Student: The target is a bacterial TNase-like domain-containing protein: MGMGRLIAGVIAGIATAMPASAEQPCTGTPVQGGTVAAVQDGRTLTLADGREVRLAGIEAPADGDVLRTLVEGQPLRLTGTGEDRYGRLVAYVFRSADTEPVQLALLAAGQARVSARIGAKSCADALLAAELGARKAGLGRWADPNFAPLSSQNLTMISAARGHFALIQGRVLSVRESGATIYVNFGRRWTRDFSVIIPKRARGSFAAAGIDIKTLEHRRIRVRGIVEQRSGPIVQAIAPEQIELID

The starting nanobody is: QVQLQESGGGLVQTGGSLRLSCKASGRTLSTYIVAWSRQAPGKQREFVASIGPSGGSTYYSGSVKGRFTVSRDNAKETVYLQMNDLKPEDSAVYYCAALRILRIEGLKSVDFYWGRGTQVTVSS

Tutor: The structures here are computed, and every verdict on binding is a prediction drawn from them rather than a measurement.

Student: Numbering each chain sequentially, what does G56D/S57N do in the nanobody's CDR2?

Tutor: Predicted affinity falls sharply. In the starting design, G56 has no steady target contact, while S57 hydrogen-bonds to E100 in a target loop. The variant has no reliable pose. Asparagine may fit that bond poorly, or aspartate may bring unwelcome bulk and charge, but this trial cannot separate the two.

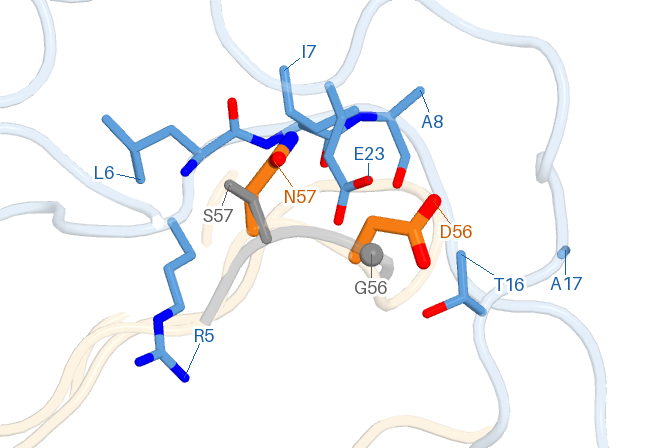
G56D/S57N is overlaid on the earlier pose, with old side chains gray, new ones orange and target residues, including L6, I7 and A8, blue. Here and below, any dashes link polar atoms that lie close in one sampled model; only those that persist from model to model count as bonds in the text.

Student: What about G52R, also in CDR2?

Tutor: It scores below the starting design, which remains the current lead. G52 makes no lasting contact, and the arginine version cannot be placed with confidence. Glycine has only a hydrogen for a side chain, so a long, charged replacement may simply lack room.

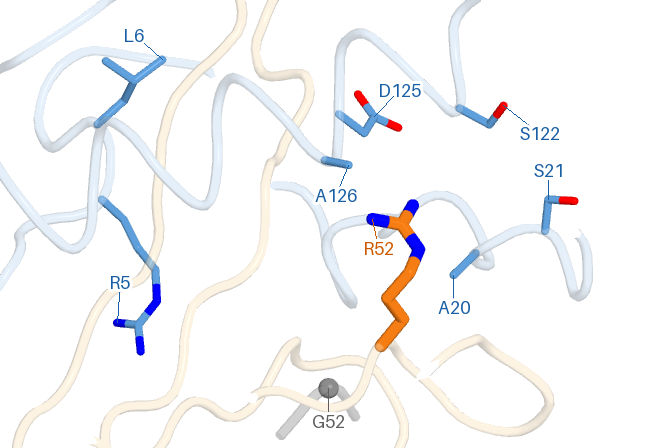
G52R is shown with target residues including R5, S122 and D125.

Student: How does I51M/G55Y fare?

Tutor: It is expected to hurt a great deal. Neither CDR2 residue holds a steady contact beforehand, and the pose afterward is uncertain, so contacts offer no explanation. Either a more flexible side chain at 51 or a ring replacing glycine at 55 could reshape the loop.

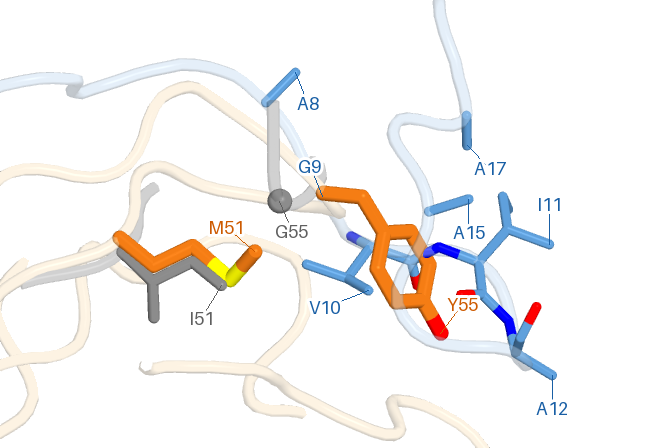
I51M/G55Y is laid onto the earlier pose near target residues A8 to A12.

Student: And P53T/I104L?

Tutor: Predicted affinity falls. P53 in CDR2 has no regular partner, but I104 in CDR3 packs against L245 on a target strand. No dependable pose emerges for the variant. Leucine stays hydrophobic but branches differently, and losing proline frees the backbone, so either swap could be responsible.

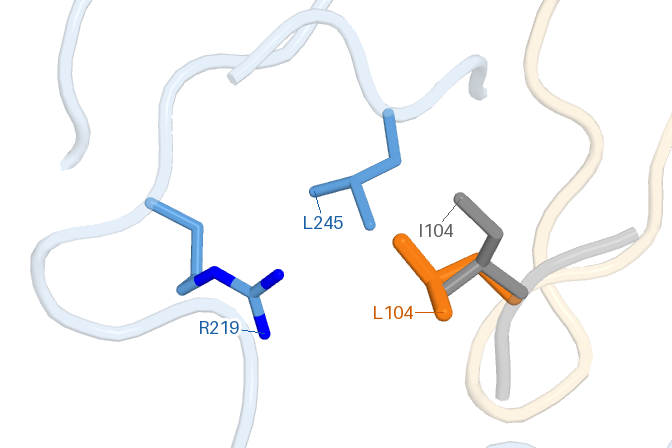
I104L is shown with target residues R219 and L245.

Student: What happens with E105L in CDR3?

Tutor: That swap is expected to hurt. The nanobody's E105 forms a salt bridge with R219 on a target strand. Leucine cannot pair with a positive charge, which plausibly explains the decline, though the new pose is too uncertain to inspect.

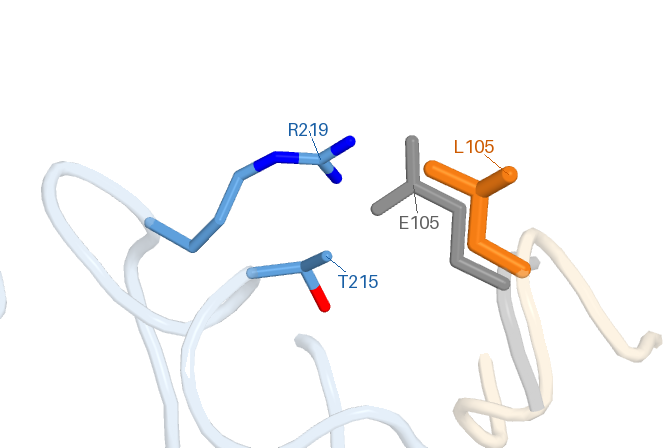
E105L appears beside target residues T215 and R219.

Student: What does G56E do?

Tutor: It scores below the current lead. There is no steady contact at G56 to lose, and no trustworthy pose with glutamate. Both acidic replacements here appear in poorer designs, so the loop may need glycine's flexibility or tolerate negative charge badly.

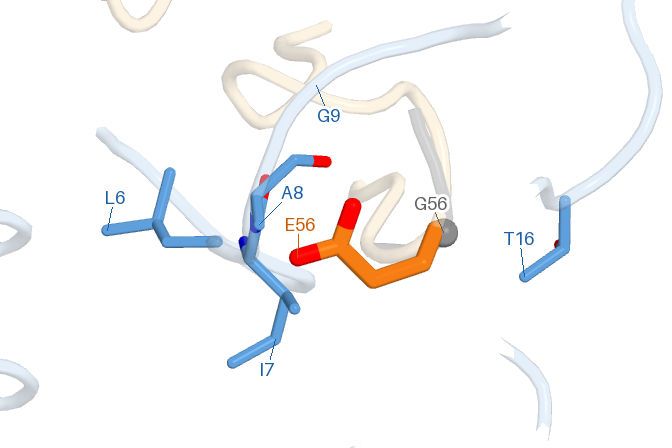
G56E is overlaid on the earlier pose near target residues L6 to G9 and T16.

Student: How about S54A/S57G?

Tutor: Predicted affinity drops, and the binding position becomes unclear. Both swaps remove a hydroxyl from CDR2. That of S54 has no consistent target partner, while S57 bonds to the target's E100. Losing that bond is a reasonable suspect, but neither swap is tested alone.

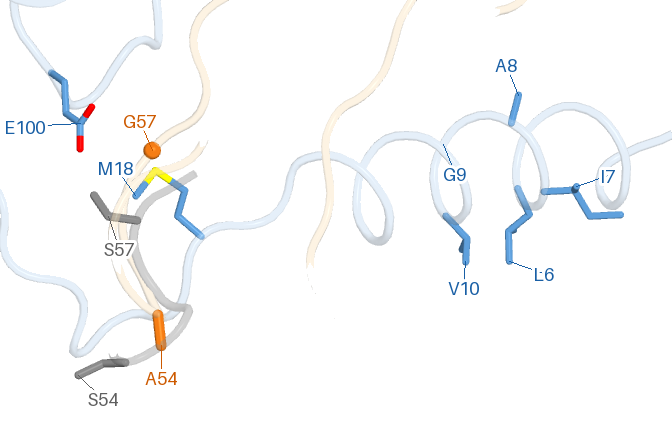
S54A/S57G is shown with target residues including L6, M18 and E100.

Student: What comes of P53H/I101L?

Tutor: The pair is expected to hurt. P53 has no stable target contact, whereas I101 in CDR3 rests against A129 on a target helix. The variant lacks a convincing pose. Both designs that replace P53 fare worse, perhaps because proline shapes CDR2, but each also alters a CDR3 isoleucine.

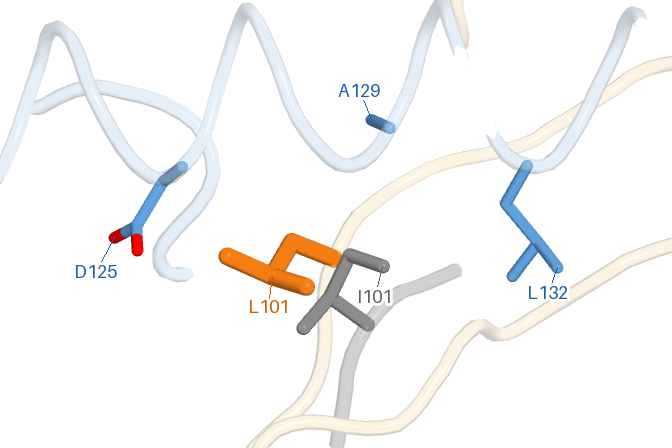
I101L is drawn with target residues D125, A129 and L132.

Student: And G55A/Y59Q in CDR2?

Tutor: This scores below the current lead, with no settled pose. G55 has no steady partner, but Y59 lies against A105 on a target helix. Glutamine gives up the broad aromatic face that suits such a small nonpolar residue, although losing glycine could matter too.

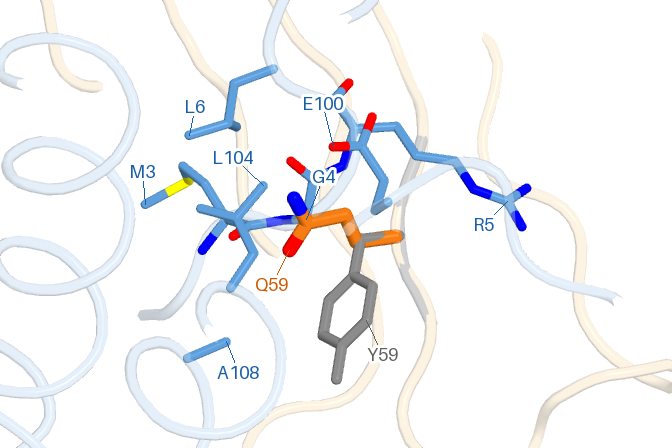
Y59Q is laid onto the earlier pose near target residues including E100, L104 and A108.

Student: What about G52L?

Tutor: Predicted affinity falls, and leucine cannot be located reliably at this previously noncontacting position. Since a charged and a hydrophobic replacement both do worse, I infer that position 52 needs glycine's small size or backbone freedom.

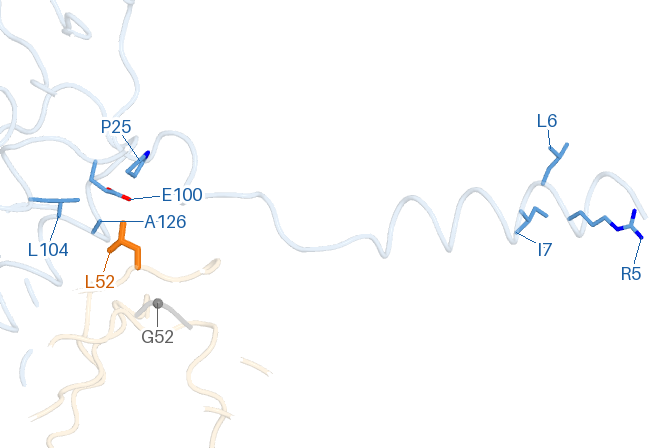
G52L is shown with target residues including L6, L104 and A126.

Student: How does I104Y do?

Tutor: It scores far below the current lead. The nanobody's I104 packs against the target's L245, while tyrosine yields no credible pose. Together with the earlier leucine variant, this suggests a preference for isoleucine's shape, though only tyrosine is tested alone.

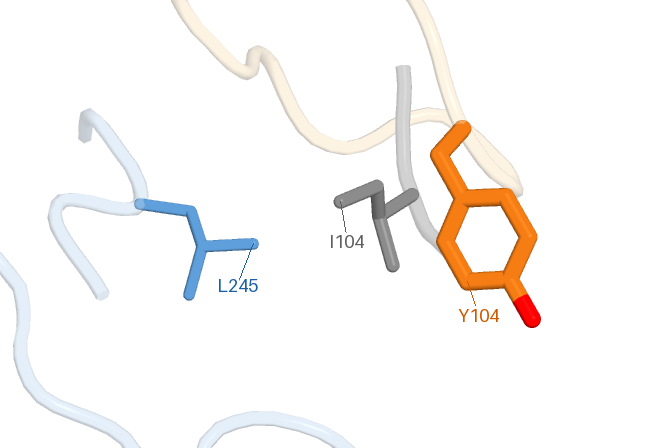
I104Y is drawn next to target residue L245.

Student: What does K108R do in CDR3?

Tutor: Predicted affinity rises sharply, and this becomes the current lead. K108 packs against the target's L128 and makes a backbone-to-backbone hydrogen bond with L245. Arginine keeps both, adds a salt bridge to the target's D125 and packs against E241. Its longer reach and broad charged tip seem to suit these acidic neighbors. The pose also shifts, so the gain may extend beyond this side chain.

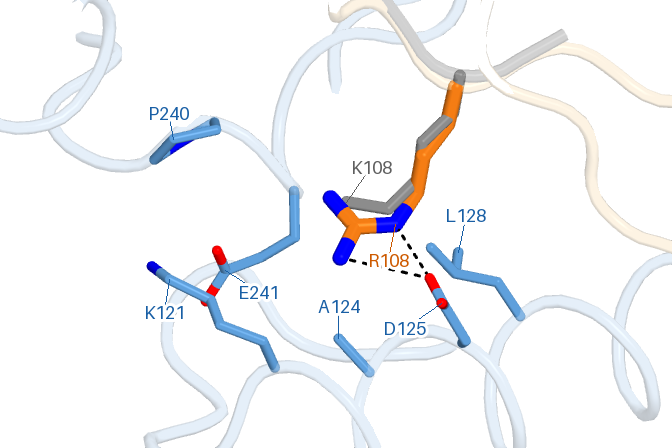
K108R is shown with target residues including D125, L128 and E241.

Student: And L107N, next to it?

Tutor: That is expected to hurt badly. L107 sits against a hydrophobic cluster formed by the target's I211, L216 and L245. The asparagine variant has no well-defined pose. A small polar amide probably covers this patch poorly and gives up water without finding good hydrogen-bond partners.

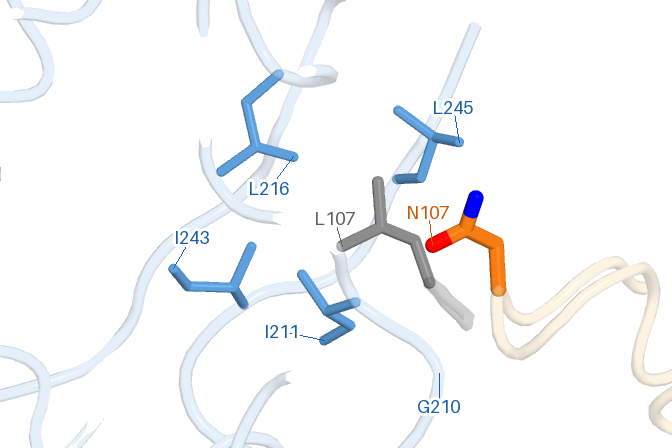
L107N is shown among target residues G210, I211, L216, I243 and L245.

Student: What about I33T in CDR1?

Tutor: It scores far above the current lead and replaces it, keeping K108R. Isoleucine and threonine both only graze the target's A129, so the contacts do not explain the gain. A smaller, more polar residue might let the neighboring loops settle differently, but that is a guess.

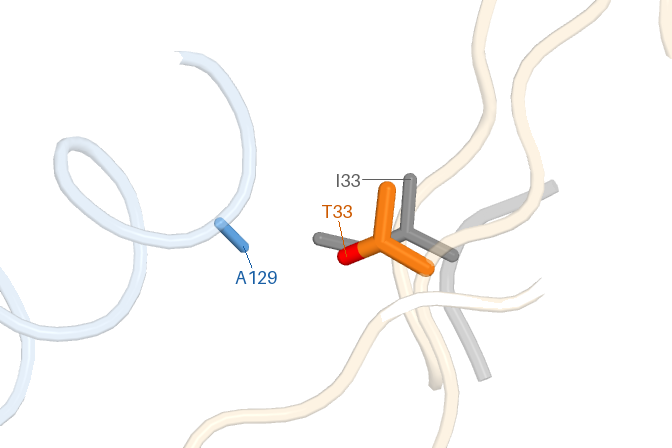
I33T is drawn beside target residue A129.

Student: How does S57E/R100L fare?

Tutor: Predicted affinity falls steeply, leaving no reliable pose. In the current lead, S57 just brushes the target's E100, and R100 in CDR3 makes slight contact with the target's L132. Glutamate could be repelled by E100, while removing arginine could disturb CDR3. All three replacements of S57 occur in poorer designs, but always alongside another swap.

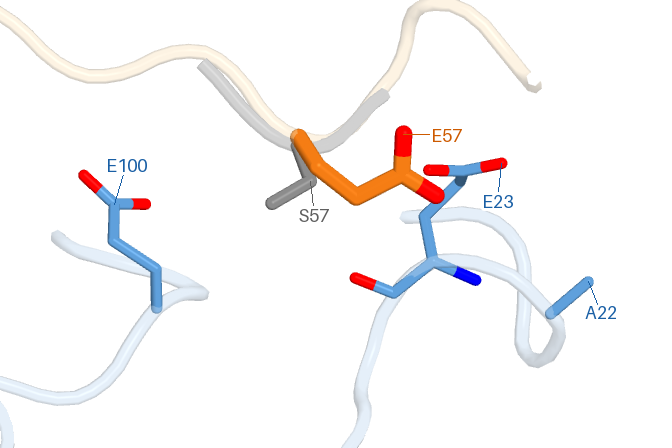
S57E is overlaid on the earlier pose with target residues A22, E23 and E100.

Student: What happens with S50G/L107Y?

Tutor: The pair is expected to help, and both swaps join the current lead. Position 50 in CDR2 has no steady contact before or after. Y107 packs against the same target residues that leucine does in the previous lead: I211, L216, I243 and L245. Elsewhere, the nanobody's Y59 trades packing against the target's E100 for A130, and R108 gains contact with the target's E244. A ring may cover the hydrophobic patch more fully, consistent with asparagine's poor showing, but S50G could equally contribute.

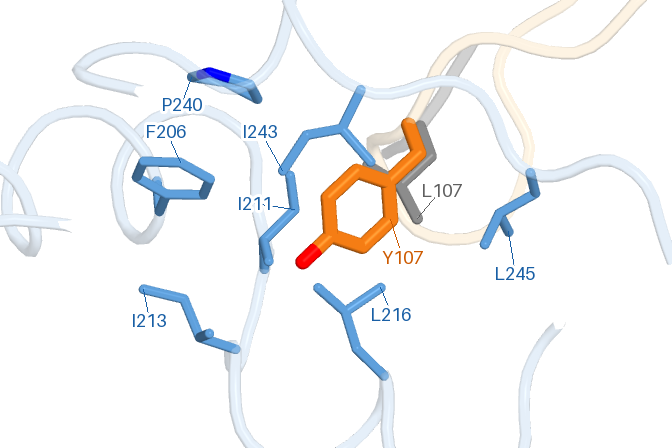
L107Y is shown with target residues including I211, L216, I243 and L245.

Student: And I101V?

Tutor: Predicted affinity is essentially unchanged, and the current lead keeps isoleucine. I101 packs against D125, L128 and A129 on the target helix. Valine, one carbon smaller, retains the first two, suggesting that this residue's contact with A129 is dispensable.

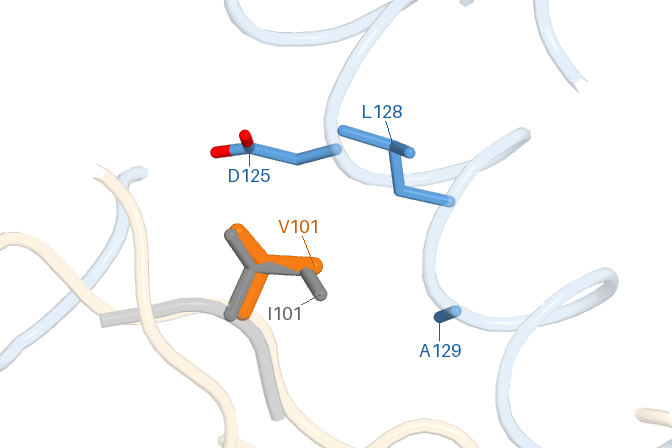
I101V is drawn with target residues D125, L128 and A129.

Student: Which design comes out best overall?

Tutor: The one carrying I33T/S50G/L107Y/K108R, with a confidently modeled interface and predicted affinity far above the start: QVQLQESGGGLVQTGGSLRLSCKASGRTLSTYTVAWSRQAPGKQREFVAGIGPSGGSTYYSGSVKGRFTVSRDNAKETVYLQMNDLKPEDSAVYYCAALRILRIEGYRSVDFYWGRGTQVTVSS

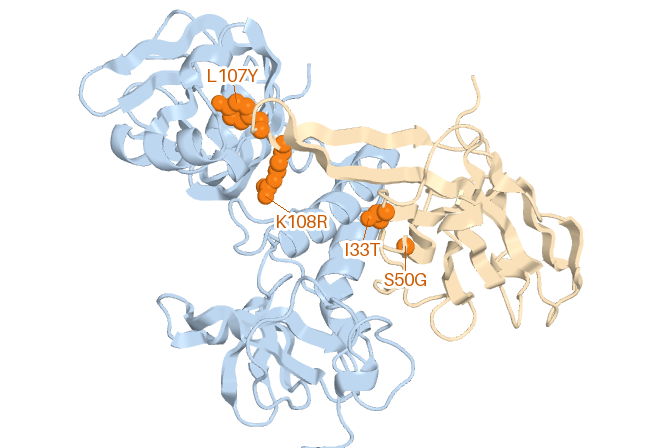
The final complex shows the target in pale blue, the nanobody in pale orange and the changed side chains as orange spheres.

Student: So what does this target want from a binder?

Tutor: The predictions favor a CDR3 that spans two surfaces. Along the target helix from D125 to K136, the nanobody's L99, I101, V110 and F112 supply nonpolar packing, with valine also tolerated at 101, and R103 pairs with the target's D125. Around the target's L245, they favor isoleucine at nanobody position 104, an acid at 105 facing R219, and a large, mostly hydrophobic side chain at 107. Nanobody residues 108 and 109 hydrogen-bond to that strand's backbone.

Arginine is favored over lysine at 108. In the final model it packs against the target's L128, E241 and E244 and bonds to the backbone of E241, while its earlier salt bridge to D125 is no longer seen.

Outside CDR3, threonine is favored at 33. The best design has glycine at 50 and keeps S57 bonded to the target's E100 and Y59 against L104, A108 and A130, though those three choices are never isolated. The framework contributes too, with F47 against the target's A108 and A109, and K65 paired with its D98.

The predictions argue against bulk at 52, an acid at 56, tyrosine at 104, losing the charge at 105 and a small polar residue at 107. They also favor leaving CDR2 residues 51 to 57 alone, since every variant that changes them scores lower, even though most have no steady contact with the target.